# Reading a nanobody interface on an IPT/TIG domain protein

The target is an IPT/TIG domain-containing protein from unclassified Acidobacteriota, possibly represented here by just one domain.

Target sequence: MITLQNKPQIQVSTSRVKSGDLVFVMGTGFTPDRTAMSHLRRPDGSEYNPLRLRTNGRGEFSHKIDTTMLDTGAFEVWVEDEASKVLSNRTQFTVE

The binder is a nanobody (VHH), numbered sequentially along its chain rather than by an antibody scheme.

Starting sequence: QVQLVESGGGLVQPGGSLRLSCAASRSVSSFAAYGWYRQAPGKERESVASHTRSRGTNYADSVKGRFTISRDNAKNTVYLQMNSLKPEDTAVYYCTTREDFSWDPSWGQGTQVTVSS

Folding the sequences together gives this model.
């Protein structure tokens, strides 16, 4: 068992969406009042440019992914705490 | 940012036709997806027609056989040909595109289509 001082974690609001709906990415355990870098991988394995986010005073954030006209398939999201360089868990959502 | 400008809307009688145009500030041949959405007063925005890499061309059931989406790469323009227009097609029509590496789609400002006698 490892005790972590900083353990960035994310959740997505849903694991399955119809194109055009929003997916919210909610993060906890990040360094407060700092930058986090969100990453999104497409079903074909390629990645979008990272999205720069700001964490609040509690080390939290929420941001949205607009699925309008995304390809169908599984997308993978993860977020880097820029201050600590620690990556969050990875999670997926499927666009139908 | 890609800028999109819609044109071609207006007032038309039931049974009439309109062709909407969406001029893009960058090459439309590089878009991963493009489409037309519409929003009538008091209603949520809805997909009318779209083209994506994985799904090809898709139409809302209410417009199938009447509307055709197309693109002209030489003119950097996406079109929506609307035939056999009905009063329920009255809405503001929005062009939208998605570039390969952008998290968000781009949207135009919209063009009004009104179908009434």
């Amino acid at each position: 068992m490892i005790t972590l001082q900083n353990k960035p974690q994310i959740q997505v609001s849903t694991s399955r969406v119809k194109s055009g709906d929003l997916v919210f990415v909610m993060g906890t355990g990040f360094t407060p009042d700092r930058t986090a870098m969100s990453h999104l991988r497409r079903p074909d394995g390629s990645e979008y440019n990272p999205l720069r986010l700001r964490t609040n005073g509690r080390g939290e954030f929420s941001h949205k992914i607009d699925t309008t006209m995304l390809d169908t398939g599984a997308f993978e999201v993860w977020v880097e705490d820029e201050a600590s360089k620690v990556l969050s868990n990875r999670t997926q959502f499927t666009v139908e | 940012q890609v800028q999109l400008v819609e044109s071609g809307g207006g007032l038309v009688q039931p049974g009439g036709s309109l062709r909407l145009s969406c001029a893009a500030s960058r090459s439309v041949s590089s878009f991963a997806a493009y489409g037309w959405y519409r929003q009538a007063p008091g209603k949520e925005r809805e997909s009318v027609a779209s083209h994506t890499r994985s799904r090809g061309t898709n139409y809302a059931d209410s417009v199938k056989g009447r509307f055709t989406i197309s693109r002209d790469n030489a003119k950097n323009t996406v079109y929506l040909q609307m035939n056999s227009l009905k009063p329920e097609d009255t809405a503001v029509y929005y062009c939208t595109t998605r570039e390969d590496f952008s998290w968000d789609p781009s949207w135009g400002q919209g063009t009004q289509v009104t179908v009434s006698s």

The site on the target includes strand residues S38, H39, L40, L51, H63, I65 and D66, along with loop residues such as R42, Y48 to P50, and T67 to T72. All structures and binding outcomes here are computed, not measured. Each variant is built on the current lead, initially the starting design, and compared with it.

## 1. D100→A

Q: Would D100→A in CDR3 be expected to raise or lower binding?

A: Neither, most likely. Aspartate forms a salt bridge with target R42, which alanine only grazes, so that charge pair appears dispensable. The lead stands.

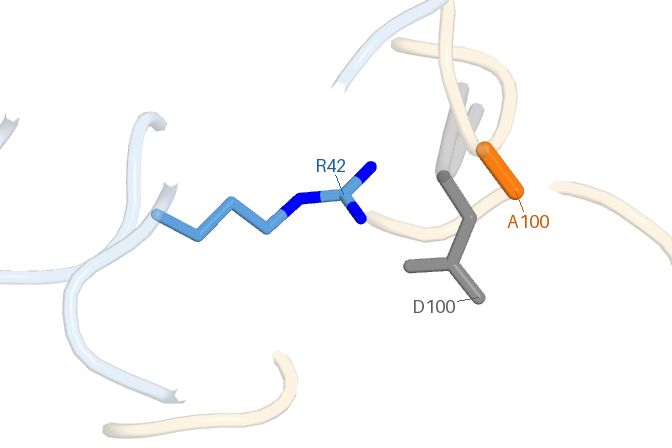
D100→A beside target R42, with the old side chain gray, the new one orange and target residues blue. In every panel, a dashed line is a polar contact in that particular model; the description keeps to bonds found in a majority of the models.

## 2. R98→K

Q: Indicate whether R98→K in CDR3 raises, lowers or preserves predicted binding.

A: It lowers it, and is dropped. Arginine hydrogen-bonds to the target backbone at D66 and T68 while lying against M69 and L70. Lysine keeps the packing but loses those bonds, and contacts from binder R53, S54 and F101 also lapse. Positive charge alone seems insufficient.

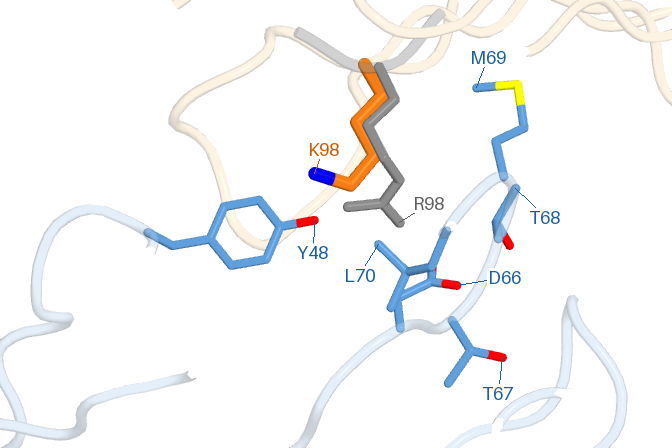
R98→K with target D66, T68, M69 and L70.

## 3. T96→W and P105→N

Q: How does predicted binding shift, if at all, with T96→W and P105→N in CDR3?

A: Sharply downward, and both are discarded. In the lead, T96 rests on target M69 and P105 on target D66; the variant has no reliable pose. Tryptophan may crowd M69, or losing proline may loosen the loop, but the effects cannot be separated.

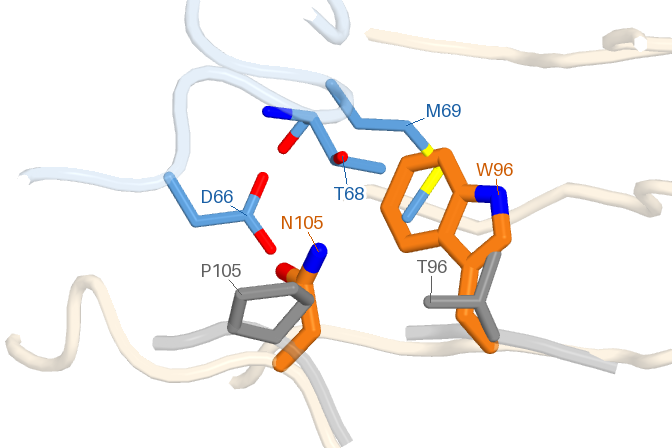
T96→W and P105→N overlaid on the lead's pose, near target D66, T68 and M69.

## 4. P105→R

Q: Claim: the P105→R variant and the current lead are predicted to bind about equally. True or false?

A: False; the variant does far worse and is rejected. Although arginine could in principle pair with target D66, no convincing complex emerges. Proline's compact, rigid ring probably helps shape CDR3 here.

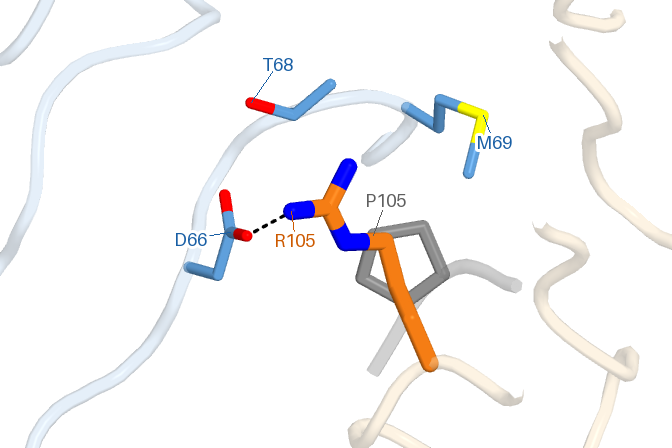
P105→R near target D66, T68 and M69.

## 5. G35→D

Q: G35→D in CDR1: keep or toss, on predicted binding?

A: Toss; it worsens greatly, with no dependable pose. Glycine lies just within reach of target M69. Aspartate plausibly forces both bulk and charge into the space beside this nonpolar side chain.

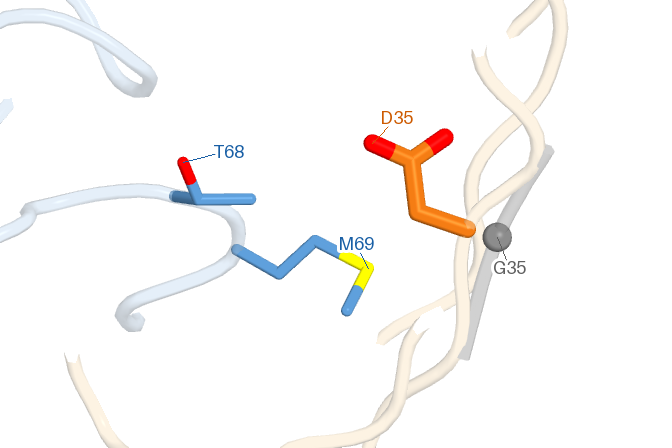
G35→D overlaid on the lead's pose, near target T68 and M69.

## 6. R98→H

Q: How is R98→H expected to fare against the current lead?

A: Worse, so arginine stays. The model cannot place this variant with confidence. Histidine is probably too short to reproduce arginine's bonds to the target backbone at D66 and T68.

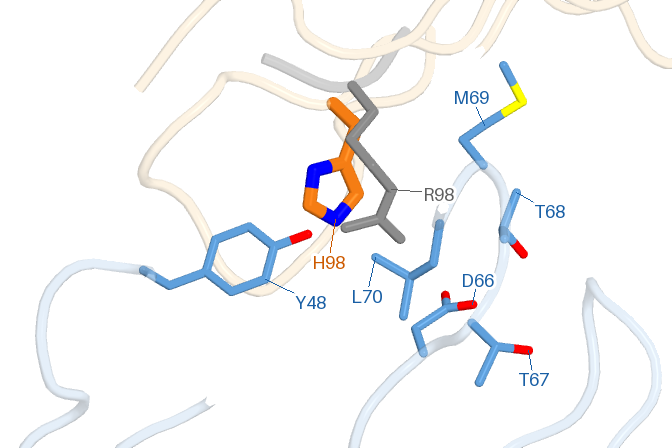
R98→H with target D66, T68, M69 and L70.

## 7. D100→G

Q: Would D100→G be expected to raise or lower binding?

A: Neither; it likely changes little, and the lead stands. A hydrogen bond from glycine's backbone replaces the salt bridge to target R42, while binder F101 stops packing on R42. Again, the acid looks optional.

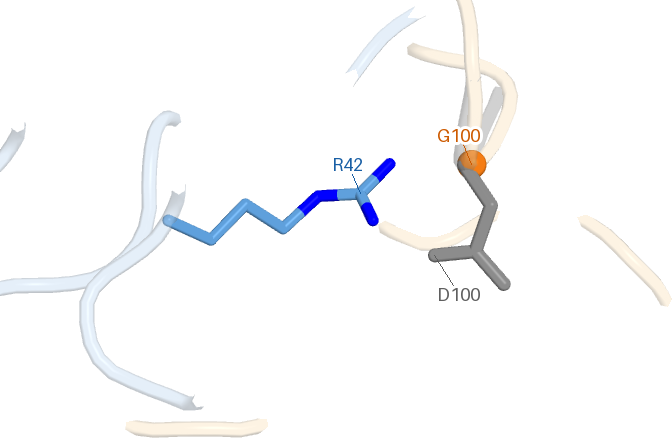
D100→G beside target R42.

## 8. G35→F and T97→I

Q: Indicate whether G35→F in CDR1 with T97→I in CDR3 raises, lowers or preserves predicted binding.

A: It lowers it severely, and neither is kept. Both original residues skim target M69, and the variant finds no reliable pose. T97→I could contribute, but the aspartate and phenylalanine results together suggest that position 35 has little spare room.

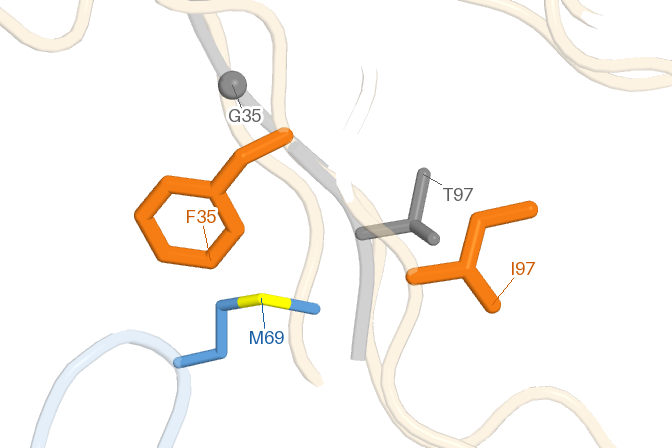
G35→F and T97→I near target M69.

## 9. T52→S and D100→A

Q: How does predicted binding shift with T52→S in CDR2 plus D100→A?

A: It hardly shifts, so the lead stands. Serine gives up threonine's packing on target M69, and alanine trades the salt bridge for a backbone bond to target R42. Binder S54 loses its backbone bond to target D71, while binder R53 no longer sits near the like-charged R42. Since D100→A alone is neutral, the smaller residue at 52 seems tolerable.

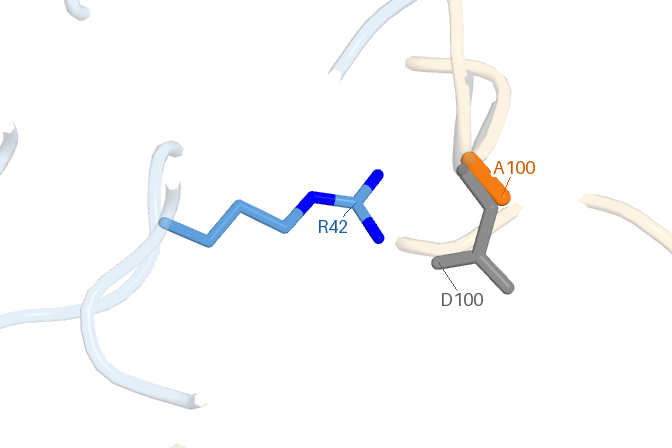
D100→A beside target R42.

## 10. R98→S and S102→E

Q: Claim: with R98→S and S102→E in CDR3, predicted binding stays about the same. True or false?

A: False; it weakens, and both are dropped. Serine at 98 retains only a glancing contact with target M69. Position 102, formerly brushing target Y48, gains a hydrogen bond to N49. Binder D100 loses its salt bridge, and W103 its packing on target H39. Losing arginine is a likely cause, though this pair does not isolate it.

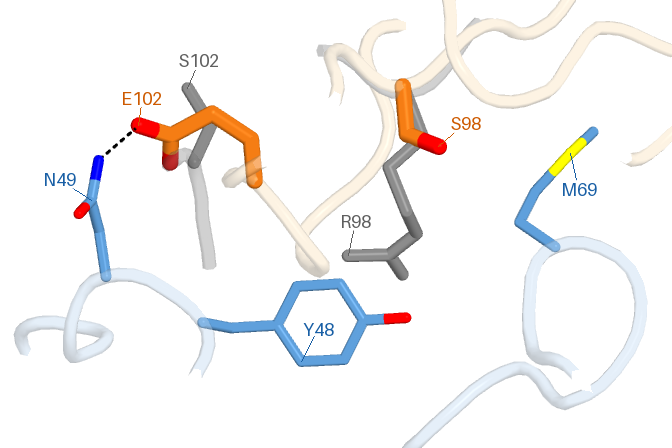
R98→S and S102→E near target Y48, N49 and M69, with the old binder overlaid on the new pose.

## 11. D100→N

Q: D100→N: keep or toss, on predicted binding?

A: Keep; it improves, making this the current lead. The salt bridge to target R42 gives way to a backbone hydrogen bond, and binder F101 stops packing on R42. Glycine makes the same exchange without benefit, so these contacts do not explain asparagine's advantage.

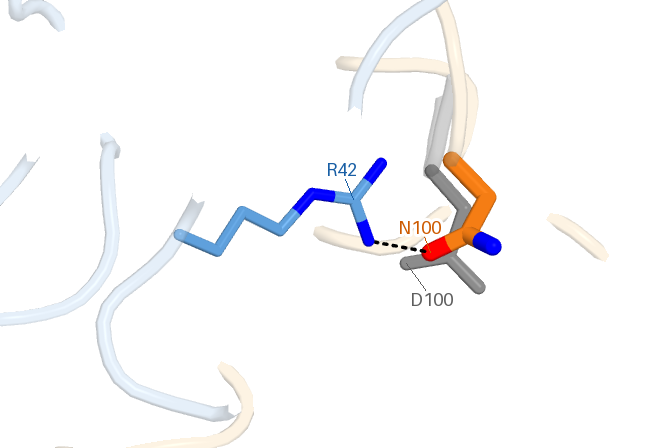
D100→N beside target R42.

## 12. R98→N

Q: How is R98→N expected to fare against the current lead?

A: Far worse, with no trustworthy pose, so it is rejected. Asparagine can donate hydrogen bonds, but presumably lacks the length to reach the target backbone at D66 and T68 while covering M69 and L70.

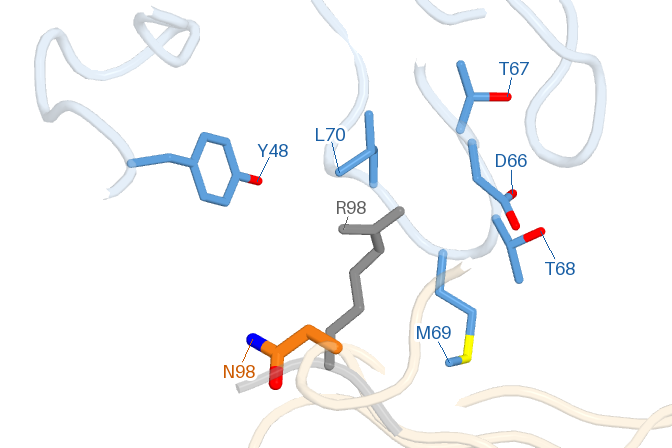
R98→N overlaid on the lead's pose, with target D66, T68, M69 and L70.

## 13. R53→I and W103→Y

Q: Would R53→I in CDR2 with W103→Y in CDR3 be expected to raise or lower binding?

A: Neither, most likely, and the lead stands. Isoleucine forfeits arginine's salt bridge to target D44. Tyrosine fills tryptophan's place against target S38, H39, L40, Y48, L51, H63 and I65, hydrogen-bonding to S38 instead of the N49 backbone. Binder Y37 loses its packing on target M69. Another aromatic ring apparently suits this largely hydrophobic patch, at least in this pairing.

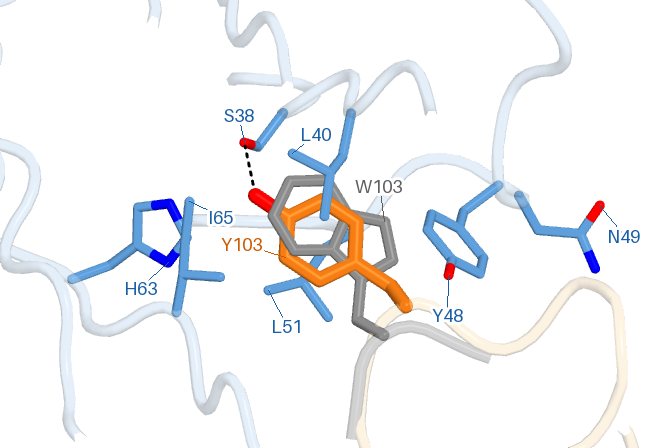
W103→Y among target S38, L40, Y48, N49, L51, H63 and I65.

## 14. S54→I

Q: Indicate whether S54→I in CDR2 raises, lowers or preserves predicted binding.

A: It preserves it, and is not adopted. Isoleucine keeps the backbone bond and packing with target D71, but loses serine's other hydrogen bonds to D71 and T72. Binder R55 gains a backbone bond to D71 and loses one to the target L70 backbone. The hydroxyl appears nonessential.

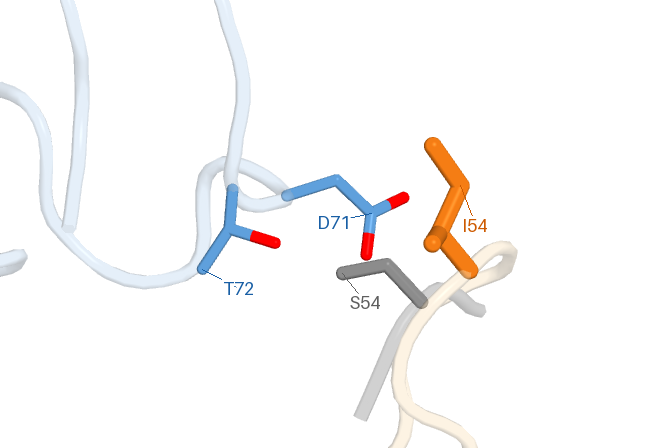
S54→I with target D71 and T72.

## 15. W103→S

Q: How does predicted binding shift with W103→S?

A: Steeply downward, so tryptophan stays. No credible pose remains. Unlike tyrosine, serine is far too small to cover the target patch around L40, Y48, L51 and I65, which suggests that a large ring anchors CDR3 there.

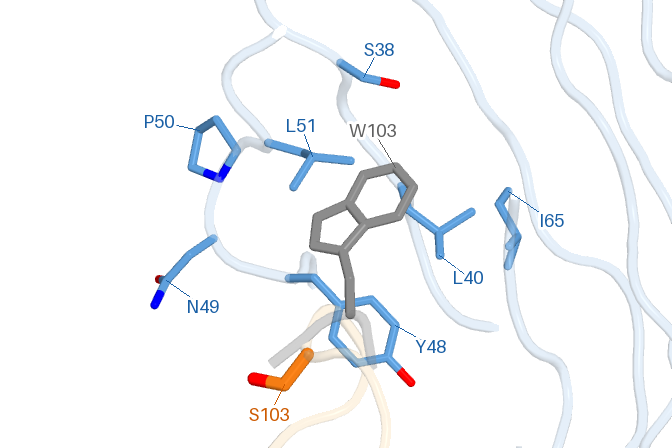
W103→S overlaid on the lead's pose, among target L40, Y48, L51 and I65.

## 16. R53→L and F101→G

Q: Claim: R53→L in CDR2 with F101→G in CDR3 leaves predicted binding about equal. True or false?

A: False; it falls, and both are discarded. Leucine loses the salt bridge to target D44, while glycine keeps the backbone-to-backbone bond with target N49. Binder R98 no longer packs on target M69, and binder N100 loses its bond to R42. Glycine may make the loop too flexible, though neither substitution is tested alone.

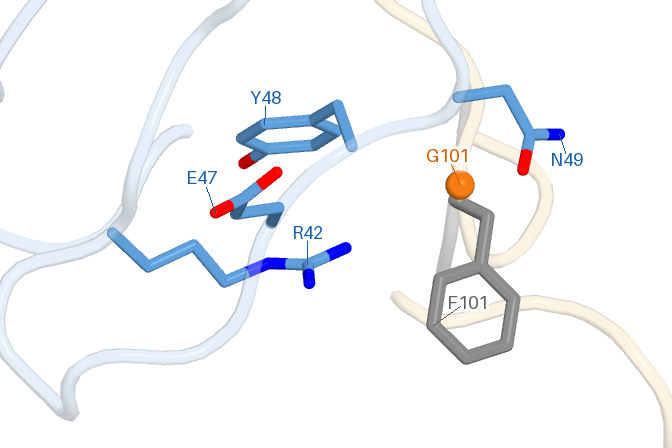
F101→G near target R42, E47, Y48 and N49.

## 17. T52→L

Q: T52→L in CDR2: keep or toss, on predicted binding?

A: Toss; it worsens. Threonine sits against target M69, whereas leucine only skims M69, L70 and D71, and binder R55 loses its bond to the L70 backbone. With serine apparently tolerated, leucine may simply be too large.

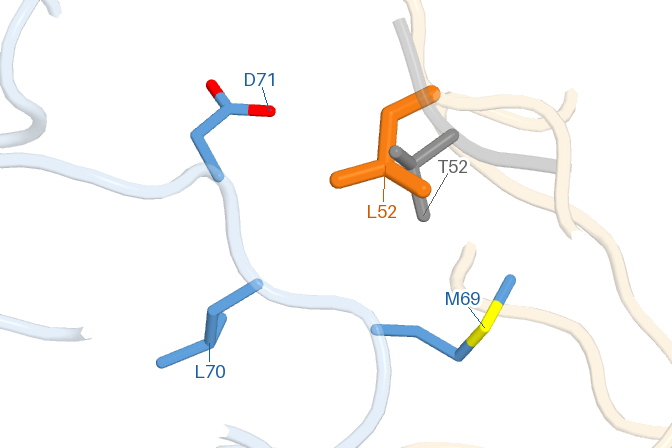
T52→L with target M69, L70 and D71.

## 18. S102→Y

Q: How is S102→Y in CDR3 expected to fare against the current lead?

A: Better, and it becomes the current lead. Serine and tyrosine both make only slight contact with target Y48, so the contacts leave this gain unexplained.

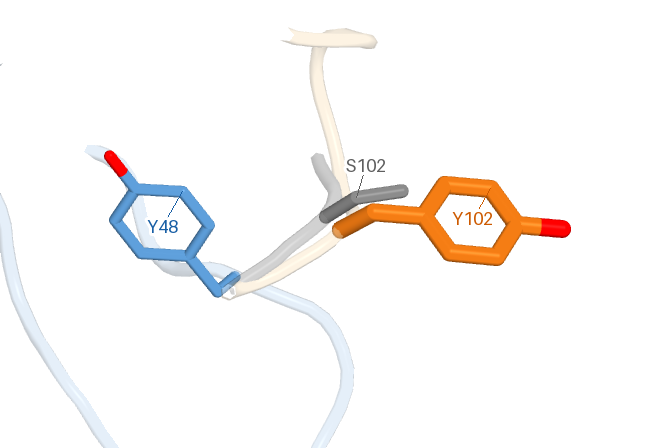
S102→Y near target Y48.

## 19. V28→I and F101→E

Q: Would V28→I in CDR1 with F101→E in CDR3 be expected to raise or lower binding?

A: Raise it, most likely, and both are carried forward. Neither residue at 28 makes lasting contact with the target. Glutamate keeps the backbone-to-backbone bond with target N49 but loses phenylalanine's packing on it. No new contact explains the gain, and neither substitution can be credited alone.

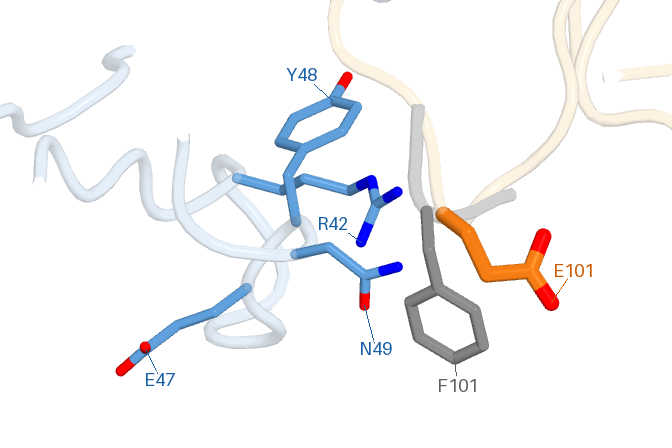
F101→E near target R42, E47, Y48 and N49.

## What this target wants

The best design combines V28→I, D100→N, F101→E and S102→Y. It has a confidently modelled interface and is predicted to bind far better than the start.

Final sequence: QVQLVESGGGLVQPGGSLRLSCAASRSISSFAAYGWYRQAPGKERESVASHTRSRGTNYADSVKGRFTISRDNAKNTVYLQMNSLKPEDTAVYYCTTRENEYWDPSWGQGTQVTVSS

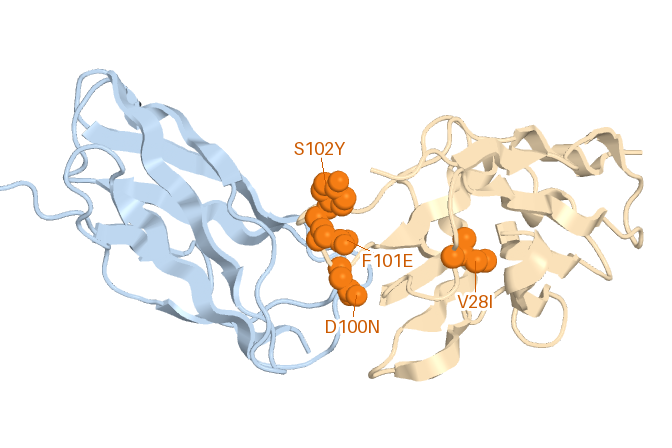
The whole final complex, with the target pale blue, the binder pale orange and side chains that differ from the start as orange spheres.

The predictions favor two anchors in CDR3. One is arginine at 98, which bonds to the target backbone at D66 and T68 and covers M69 and L70; every variant replacing it does worse. The other is a large aromatic at 103, tryptophan or possibly tyrosine, against target L40, Y48, L51 and I65.

Target M69 is surrounded by binder A33, Y37, S50, T52, T96 and R98. Around it, the predictions favor retaining glycine at 35 and a small residue at 52, with proline at 105 against nearby target D66. Bulk or charge at 35, leucine at 52 and replacement of that proline are best avoided, and enlarging T96 is suspect.

Elsewhere, the modelled interface leans on backbone hydrogen bonds: binder 100 to target R42, 101 to N49, and 53 and 54 to D71. The starting salt bridges appear dispensable. The predictions favor asparagine at 100, tyrosine at 102, and glutamate at 101 together with isoleucine at 28, although the contacts do not reveal why.